# Side chains at the interface of a nanobody and a Gemella diphosphokinase

The most distinctive residue of this site was a loop tryptophan, a large aromatic side chain in a stretch rich in arginines. It belonged to the target, 2-amino-4-hydroxy-6-hydroxymethyldihydropteridine diphosphokinase from Gemella, and the binder was a nanobody (VHH) of 124 residues.

Target sequence: MIILALGTNIEPREQYLKDALAKIEDNNLKIILESSIYETPAWGGVADQNFLNMCIEIETELEAYELLDTVQKIELELGRVRKEHWGNRTIDIDIITFNDLAFNDERLIVPHKFIHDRNFVLAPLVEMYGSIEVAGKNIKESLEKITEPISIYKEKL

Starting binder: EVQLLESGGGEVQPGGSLRLSCAASGFTFSWSTMSWYRQAPGKQREWVSIILSTGVTDYAESVKGRFTISRDNAKNTLYLQMSSLRAEDTAVYYCAREERSGSGGLYGPPYLYWGQGTLVTVKP

Folding the sequences together gives this model.
């Protein structure tokens, strides 16, 4: 099970997600399953836009470090649209899991170390898979412990 | 510990050229995304250029066609070749390393490790 998390807080948020999904497919990363798009509050003060988040399951022949290079390329290509305020990336594409493999080095940490601490990862995953174990913990139980607000923004792009 | 040491700044006439260097240590340079930023007096720090570990590059529109970012992984060194310099290019230039997601980047601002900067002055 190879899971990517996509997130953005810079308008046009919905279009950045659409463009990211298109570039993922253009790079021969087959999308098997998509979550709804979730919305979480912006961080205080400087970030005025709420975050939009989704998860996808993909199928690929790439190894984990090759997948990392590919998603970093996609992030960069999409960032070129937002020239004036580069300090915030327009879209993040993170590898959440890569089958049953584990990586814990300077280049890549998979399973992602924050899976069970982020409702914007857990809620999409519970939607996609229900009550399963990911990285040694039950995702539905982890989601129930998080009290921060989250809502469905849109069920399908 | 991450260390980034910029050099190559100085004074130059309009239309001139400079090459900035950034010596990197304390991390695996060849795996890192590296970038250049600049800060003119009284202005916010702004992005100039980026190079991925794969060699893919991008540039701010204001410098595209005049500046070239490159890396030498054998020497752990990042470069910025600047040409056709203009008065508005006067700034302190900073080398930066981006922390990849997985250590705090998921849905948060990326951490950037900064050098001390090197001053580029383009004379009027």
């Amino acid at each position: 099970m190879i899971i990517l998390a996509l997130g953005t807080n810079i308008e046009p948020r919905e279009q950045y997600l659409k463009d990211a999904l298109a570039k993922i497919e253009d790079n021969n990363l087959k999308i098997i399953l998509e979550s709804s798009i979730y919305e979480t509050p912006a961080w205080g003060g400087v970030a005025d836009q709420n975050f939009l988040n989704m998860c996808i399951e993909i199928e690929t022949e790439l190894e984990a470090y090759e997948l990392l290079d590919t998603v970093q390329k996609i992030e960069l290509e999409l960032g070129r649209v937002r020239k004036e305020h580069w300090g915030n990336r327009t879209i993040d594409i993170d590898i959440i899991t890569f089958n049953d493999l584990a990586f814990n080095d300077e280049r890549l940490i998979v399973p992602h170390k924050f899976i069970h601490d982020r409702n914007f990862v857990l809620a999409p995953l519970v939607e996609m898979y229900g009550s399963i174990e990911v990285a040694g913990k039950n995702i539905k139980e982890s989601l129930e412990k998080i009290t921060e607000p989250i809502s469905i923004y849109k069920e399908k792009l | 510990e991450v260390q980034l040491l910029e050099s190559g700044g100085g004074e130059v006439q309009p239309g001139g050229s400079l090459r900035l260097s950034c010596a990197a240590s304390g991390f695996t340079f060849s795996w890192s995304t590296m970038s250049w930023y600049r800060q003119a007096p009284g202005k916010q720090r702004e992005w100039v250029s980026i190079i991925l570990s794969t060699g893919v590059t991008d540039y701010a529109e204001s410098v595209k066609g005049r500046f070239t970012i490159s890396r030498d992984n054998a020497k752990n060194t990042l470069y910025l070749q600047m040409s056709s310099l203009r008065a508005e290019d006067t700034a302190v230039y900073y080398c930066a390393r981006e922390e990849r997601s997985g250590s705090g980047g998921l849905y948060g601002p990326p951490y950037l490790y900064w050098g001390q900067g090197t001053l580029v002055t383009v004379k009027p």

All structures here were predicted, and every verdict on binding was computed from them rather than measured. Each trial was made on, and compared with, the working design, meaning the best variant up to that point.

## Trial 1: T54I

When T54I went into the binder, predicted affinity for the target rose. This CDR2 position lay against D69, on a target helix, both before and after. Isoleucine may have offered more nonpolar surface to the helix, although no new partner appeared to explain the gain. T54I was carried forward.

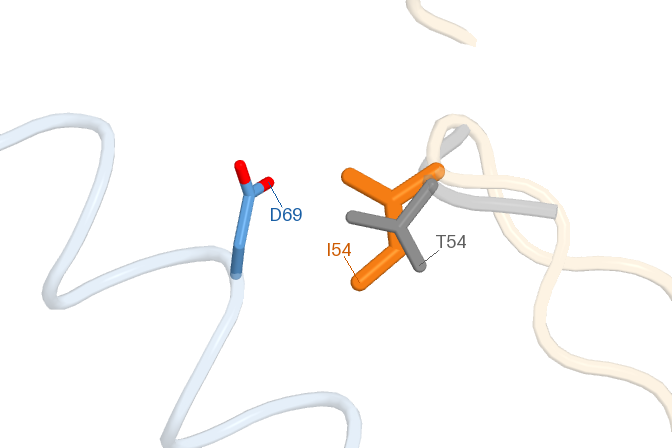
T54I beside target D69, with the old side chain in gray, the new one in orange and the target in blue. Dashes in these pictures mark polar contacts in a single prediction; the discussion ignores those that don't recur across predictions.

## Trial 2: L52Q

Following L52Q, modelled affinity decreased sharply relative to the working design. The CDR2 leucine had rested on target Q72, K73 and L76, along that same helix, whereas the glutamine variant could not be placed reliably. A polar amide was probably a poor match for a patch made of leucine and the hydrocarbon stems of its neighbours. L52 stayed.

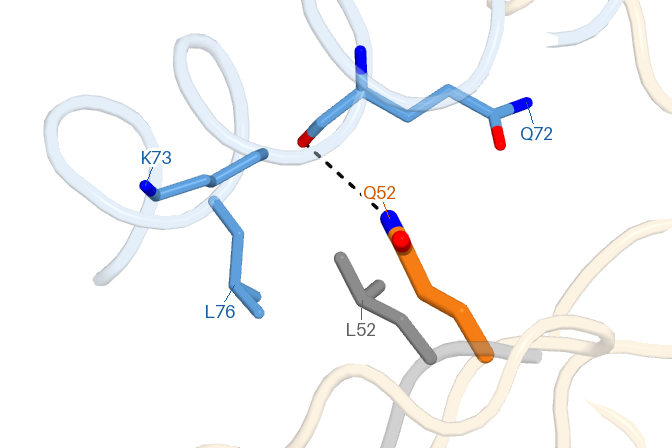
L52Q with target Q72, K73 and L76.

## Trial 3: Y107W

It seemed that Y107W left predicted affinity about where it was. The CDR3 tyrosine had contacted target W43, F51 and F120, and the tryptophan kept F120 while exchanging the others for R118. The larger ring apparently traded one set of contacts for a comparable one, and the working design was unchanged.

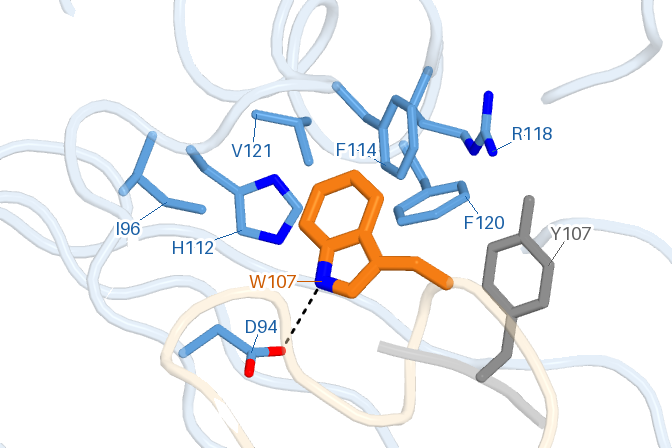
Y107W, with the old binder laid onto the new pose, among target D94, I96, H112, F114, R118, F120 and V121.

## Trial 4: W31Y+P109D

The computed verdict on W31Y+P109D was a regression from the working design. In CDR1, W31 had covered target E106 and R107, but tyrosine reached only R107. In CDR3, P109 had lacked a steady partner, and aspartate met target W86. Binder R100 also moved from the like charge of target R89 toward that of R80. Either the smaller ring or the loss of proline's rigidity could have been responsible, and neither mutation was kept.

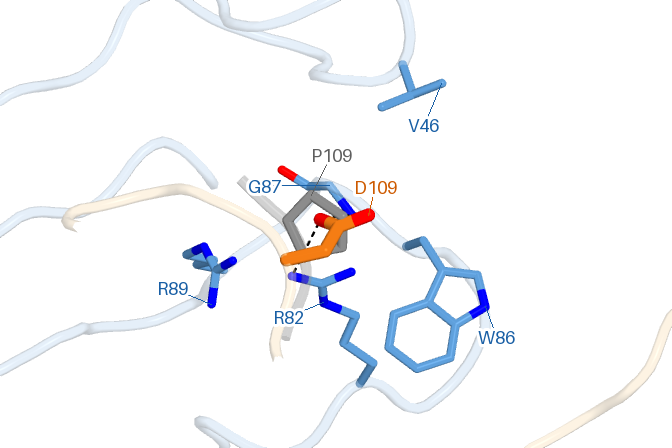
P109D with target V46, R82, W86, G87 and R89.

## Trial 5: L52N

With L52N in the binder, predicted affinity fell steeply. Leucine's packing against target Q72, K73 and L76 gave way to a complex with no dependable arrangement. Asparagine is close to leucine in size, so this result, alongside glutamine's, suggested that nonpolar character mattered here. Leucine was retained.

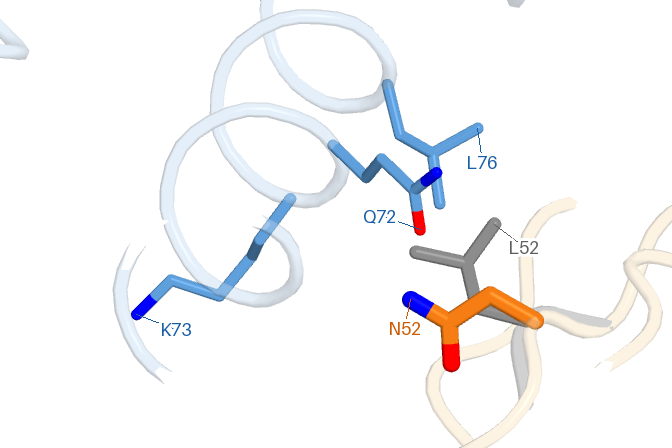
L52N, with the variant laid onto the earlier design's pose, beside target Q72, K73 and L76.

## Trial 6: I54L+P109D

After I54L+P109D, computed affinity dropped far below that of the working design. Binder I54 had leaned on target D69 and P109 had made no lasting contact, but the variant gave no trustworthy pose to compare. P109D had now appeared in two losing pairs, which made it a suspect, though it was never tested alone. Both mutations were discarded.

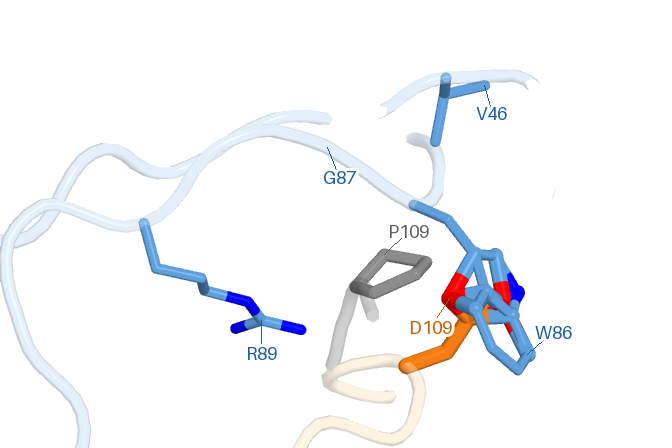
P109D with target V46, W86, G87 and R89.

## Trial 7: L52T

L52T appeared to leave modelled affinity much lower. Once again, removing the leucine from target Q72, K73 and L76 left the binder's placement uncertain. Threonine has a methyl group, but it is shorter and carries a hydroxyl. All three replacements pointed to a need for a hydrophobic side chain with enough reach, and L52 remained.

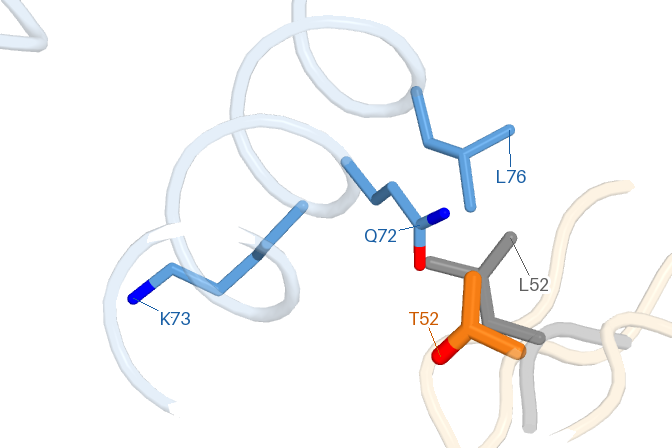
L52T with target Q72, K73 and L76.

## Trial 8: Y111K

Y111K came out as a predicted improvement on the working design. Neither tyrosine nor lysine at this CDR3 position held a steady contact with the target, so the contacts did not explain the result. An effect on loop shape or overall charge was possible. Y111K joined the working design.

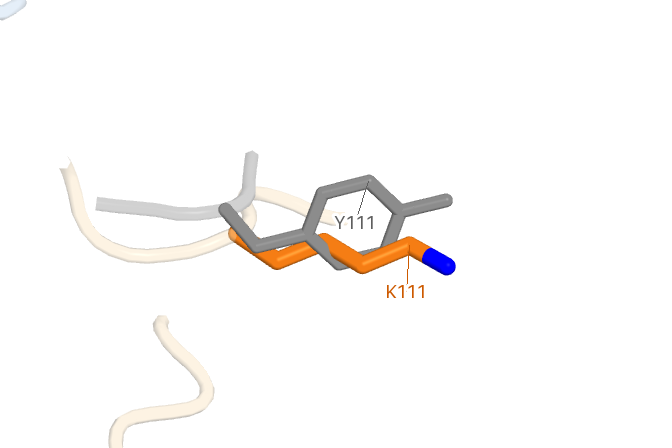
Y111K, with no target residue close enough to be drawn.

## Trial 9: G102I

When G102I was introduced, predicted affinity roughly held. The CDR3 glycine had no regular partner, while isoleucine reached F114 in a target loop. Elsewhere, framework Y37 of the binder lost its packing against target W86. The gain and the loss may have cancelled, and G102 was kept.

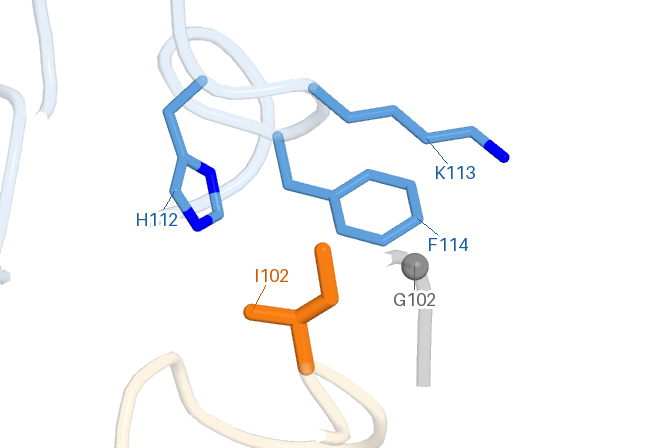
G102I, with the old binder laid onto the new pose, near target H112, K113 and F114.

## Trial 10: D58V

Relative to the working design, modelled affinity decreased greatly following D58V. The CDR2 aspartate had touched target L76 and R80, and valine kept only L76. The binder shifted: its S103 gained packing and a hydrogen bond to the backbone at target I95, but its V56 left target L76, and its Y37 and L112 left target W86. A negative charge near R80 may have helped to orient the binder, and D58 stayed.

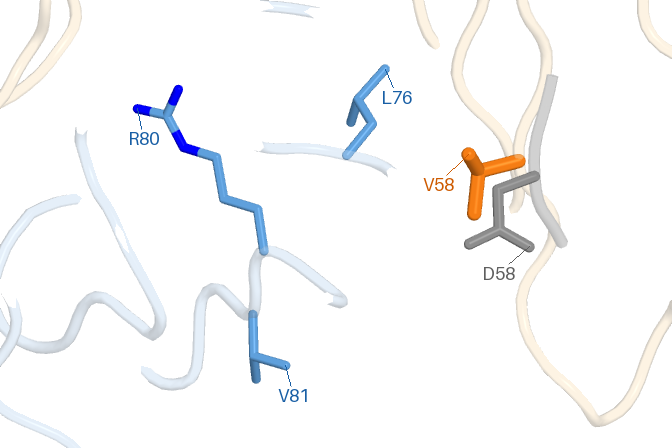
D58V with target L76, R80 and V81.

## Trial 11: T28R

T28R seemed to leave computed affinity lower. In CDR1, threonine had hydrogen bonded to target E106 through both backbone and side chain. Arginine merely lay against that glutamate, forming no salt bridge despite its opposite charge. Binder W31 picked up target D105, while binder Y37 and V56 lost target W86 and L76, respectively. The lost hydrogen bonds were a likely cost, and T28R was dropped.

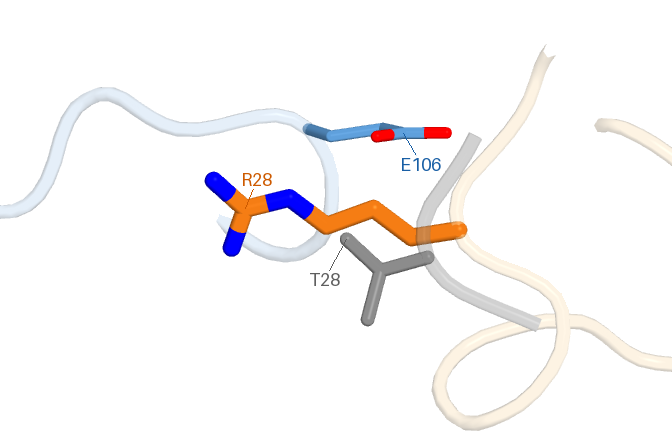
T28R with target E106.

## Trial 12: W31G+L106F

For W31G+L106F, the prediction was a large regression from the working design. Glycine replaced the tryptophan's packing on target E106 and R107 with a backbone hydrogen bond to R107. In CDR3, phenylalanine kept leucine's contacts with target H112, F120 and V121 and swapped D94 for I96. The pose moved, separating binder V56 from target L76 and binder L112 from target W86. Losing the indole was a plausible cause, but the pair could not establish it, and neither mutation was kept.

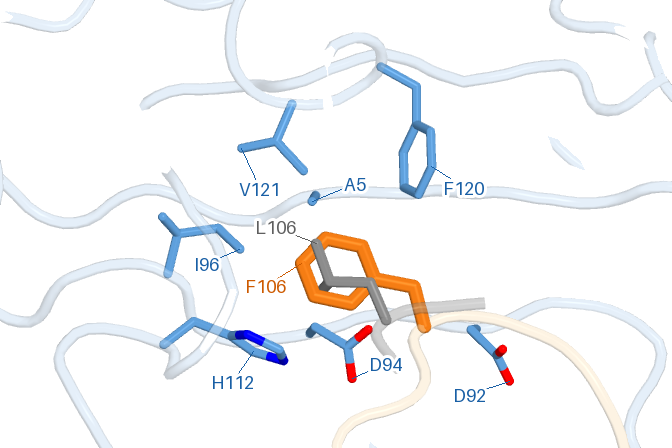
L106F among target A5, D92, D94, I96, H112, F120 and V121.

## Trial 13: T28D

Putting T28D into the binder made predicted affinity fall a long way. Threonine had hydrogen bonded to target E106, and with aspartate no convincing pose emerged. A carboxylate cannot donate a hydrogen bond as a hydroxyl does, and it probably repelled the glutamate too. With both charges having fared worse, T28 remained.

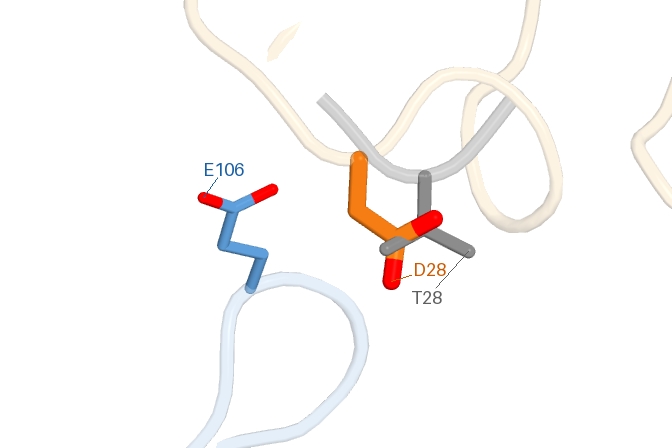
T28D with target E106.

## Trial 14: S53F+S101M

Following S53F+S101M, expected affinity decreased severely against the working design. Binder S53 in CDR2 had only grazed target D69, and S101 in CDR3 had only grazed target I109. The variant could not be positioned with confidence. One or both larger side chains may have lacked room, and the pair was set aside.

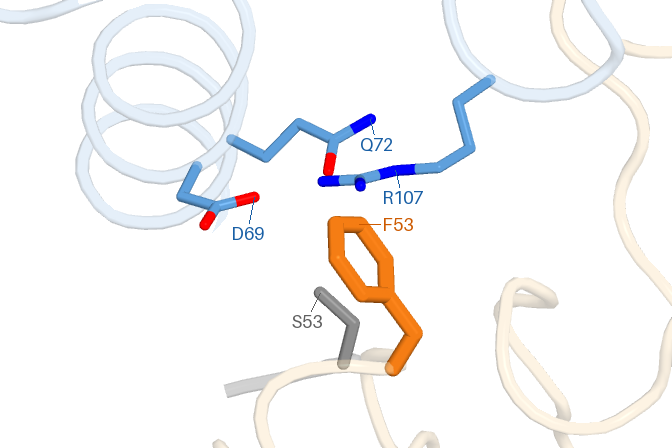
S53F with target D69, Q72 and R107.

## Trial 15: T57A+Y107W

It appeared that T57A+Y107W left predicted affinity higher. Position 57 in CDR2 brushed target L76 with either side chain. Binder Y107 had rested on target F120 alone in this working design, whereas tryptophan spread across A5, L6, G7, D92, F120 and V121. Binder P109 also took over from Y37 and L112 against target W86.

The broader packing was a tempting explanation, but Y107W alone had changed little in trial 3, before Y111K was present. The gain could have come from T57A or from the combination, and both mutations were carried forward.

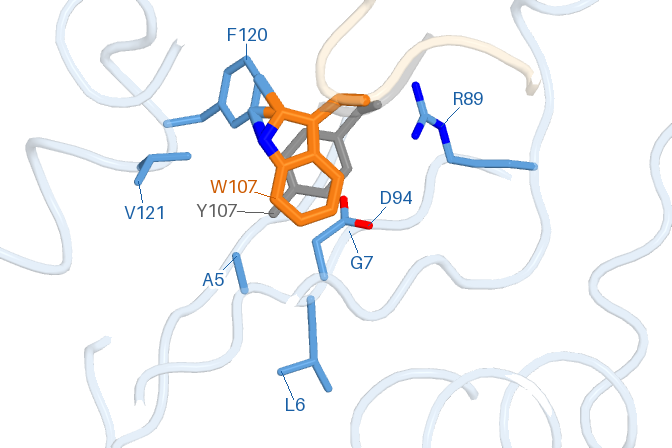
Y107W among target A5, L6, G7, R89, D94, F120 and V121.

## Trial 16: S53N+E99Y

S53N+E99Y registered as a computed improvement on the working design. Asparagine turned serine's glancing contact with target D69 into a hydrogen bond. In CDR3, E99 had no stable partner, and tyrosine just reached target E106. The backbones of binder G104 and L106 gained hydrogen bonds to target D94, which lost its salt bridge with binder R100. The new bonds, or the removal of a negative charge near an acidic surface, may have helped. The two mutations were kept together, their shares unresolved.

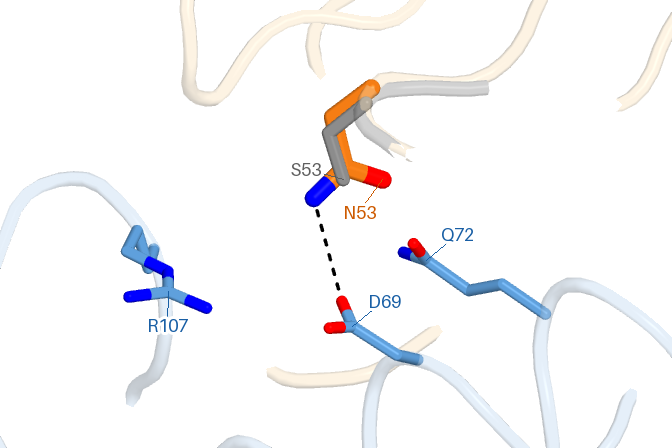
S53N with target D69, Q72 and R107.

## Trial 17: G105H

With G105H added, modelled affinity stayed about level. The CDR3 glycine had skimmed target D92 and D94, and the histidine variant made a backbone hydrogen bond to D92. Such a bond does not require an imidazole ring, which perhaps added little. The working design kept its glycine.

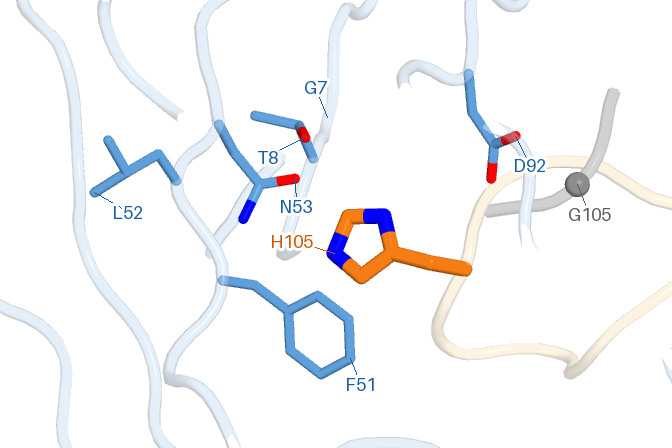
G105H, with the old binder laid onto the new pose, near target G7, T8, F51, L52, N53 and D92.

## The best design and what the target favored

The best variant was the one from trial 16, carrying S53N+T54I+T57A+E99Y+Y107W+Y111K. Its predicted binding ranked far above that of the start, and its interface was modelled with confidence.

Final binder: EVQLLESGGGEVQPGGSLRLSCAASGFTFSWSTMSWYRQAPGKQREWVSIILNIGVADYAESVKGRFTISRDNAKNTLYLQMSSLRAEDTAVYYCAREYRSGSGGLWGPPKLYWGQGTLVTVKP

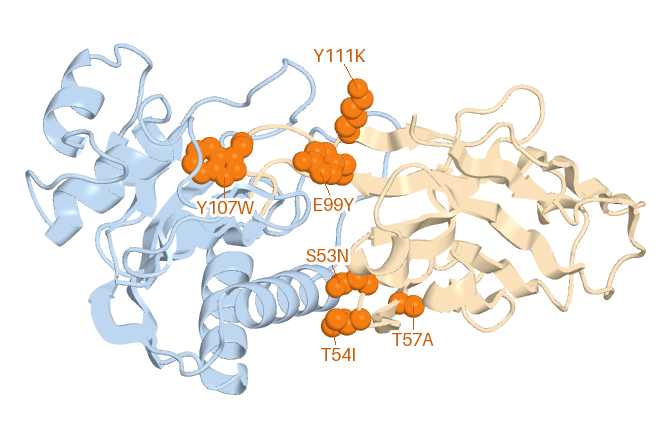
The whole final complex, with the target in pale blue, the binder in pale orange and the side chains that differ from the start as orange spheres.

Along the target helix from D69 to L76, the predictions favored a largely hydrophobic CDR2 face. Binder L52 was the clearest requirement, isoleucine outranked threonine at 54, and V56 packed alongside them. They also favored keeping binder D58, and the hydrogen bond from binder N53 to target D69 came with a winning pair.

At the target's E106 and R107 loop, the preferred arrangement was a small, neutral hydrogen bond donor at binder 28, a broad aromatic ring at 31 and a salt bridge from R97.

In CDR3, the best model placed hydrophobic L106 and W107 against the target strands and the region around F120 and V121. Binder R100 paired with target E75 and D92, binder E98 paired with target R80, and the loop's backbone bonded to target D94. Lysine was favored over tyrosine at binder 111, for no reason visible in the contacts.

The predictions argued against polar replacements at binder 52, a charge of either sign at 28 and valine at 58. Shrinking W31, introducing P109D or I54L, placing phenylalanine at 106 and putting bulky hydrophobes at 53 and 101 were disfavored only in pairs, so those warnings were less certain.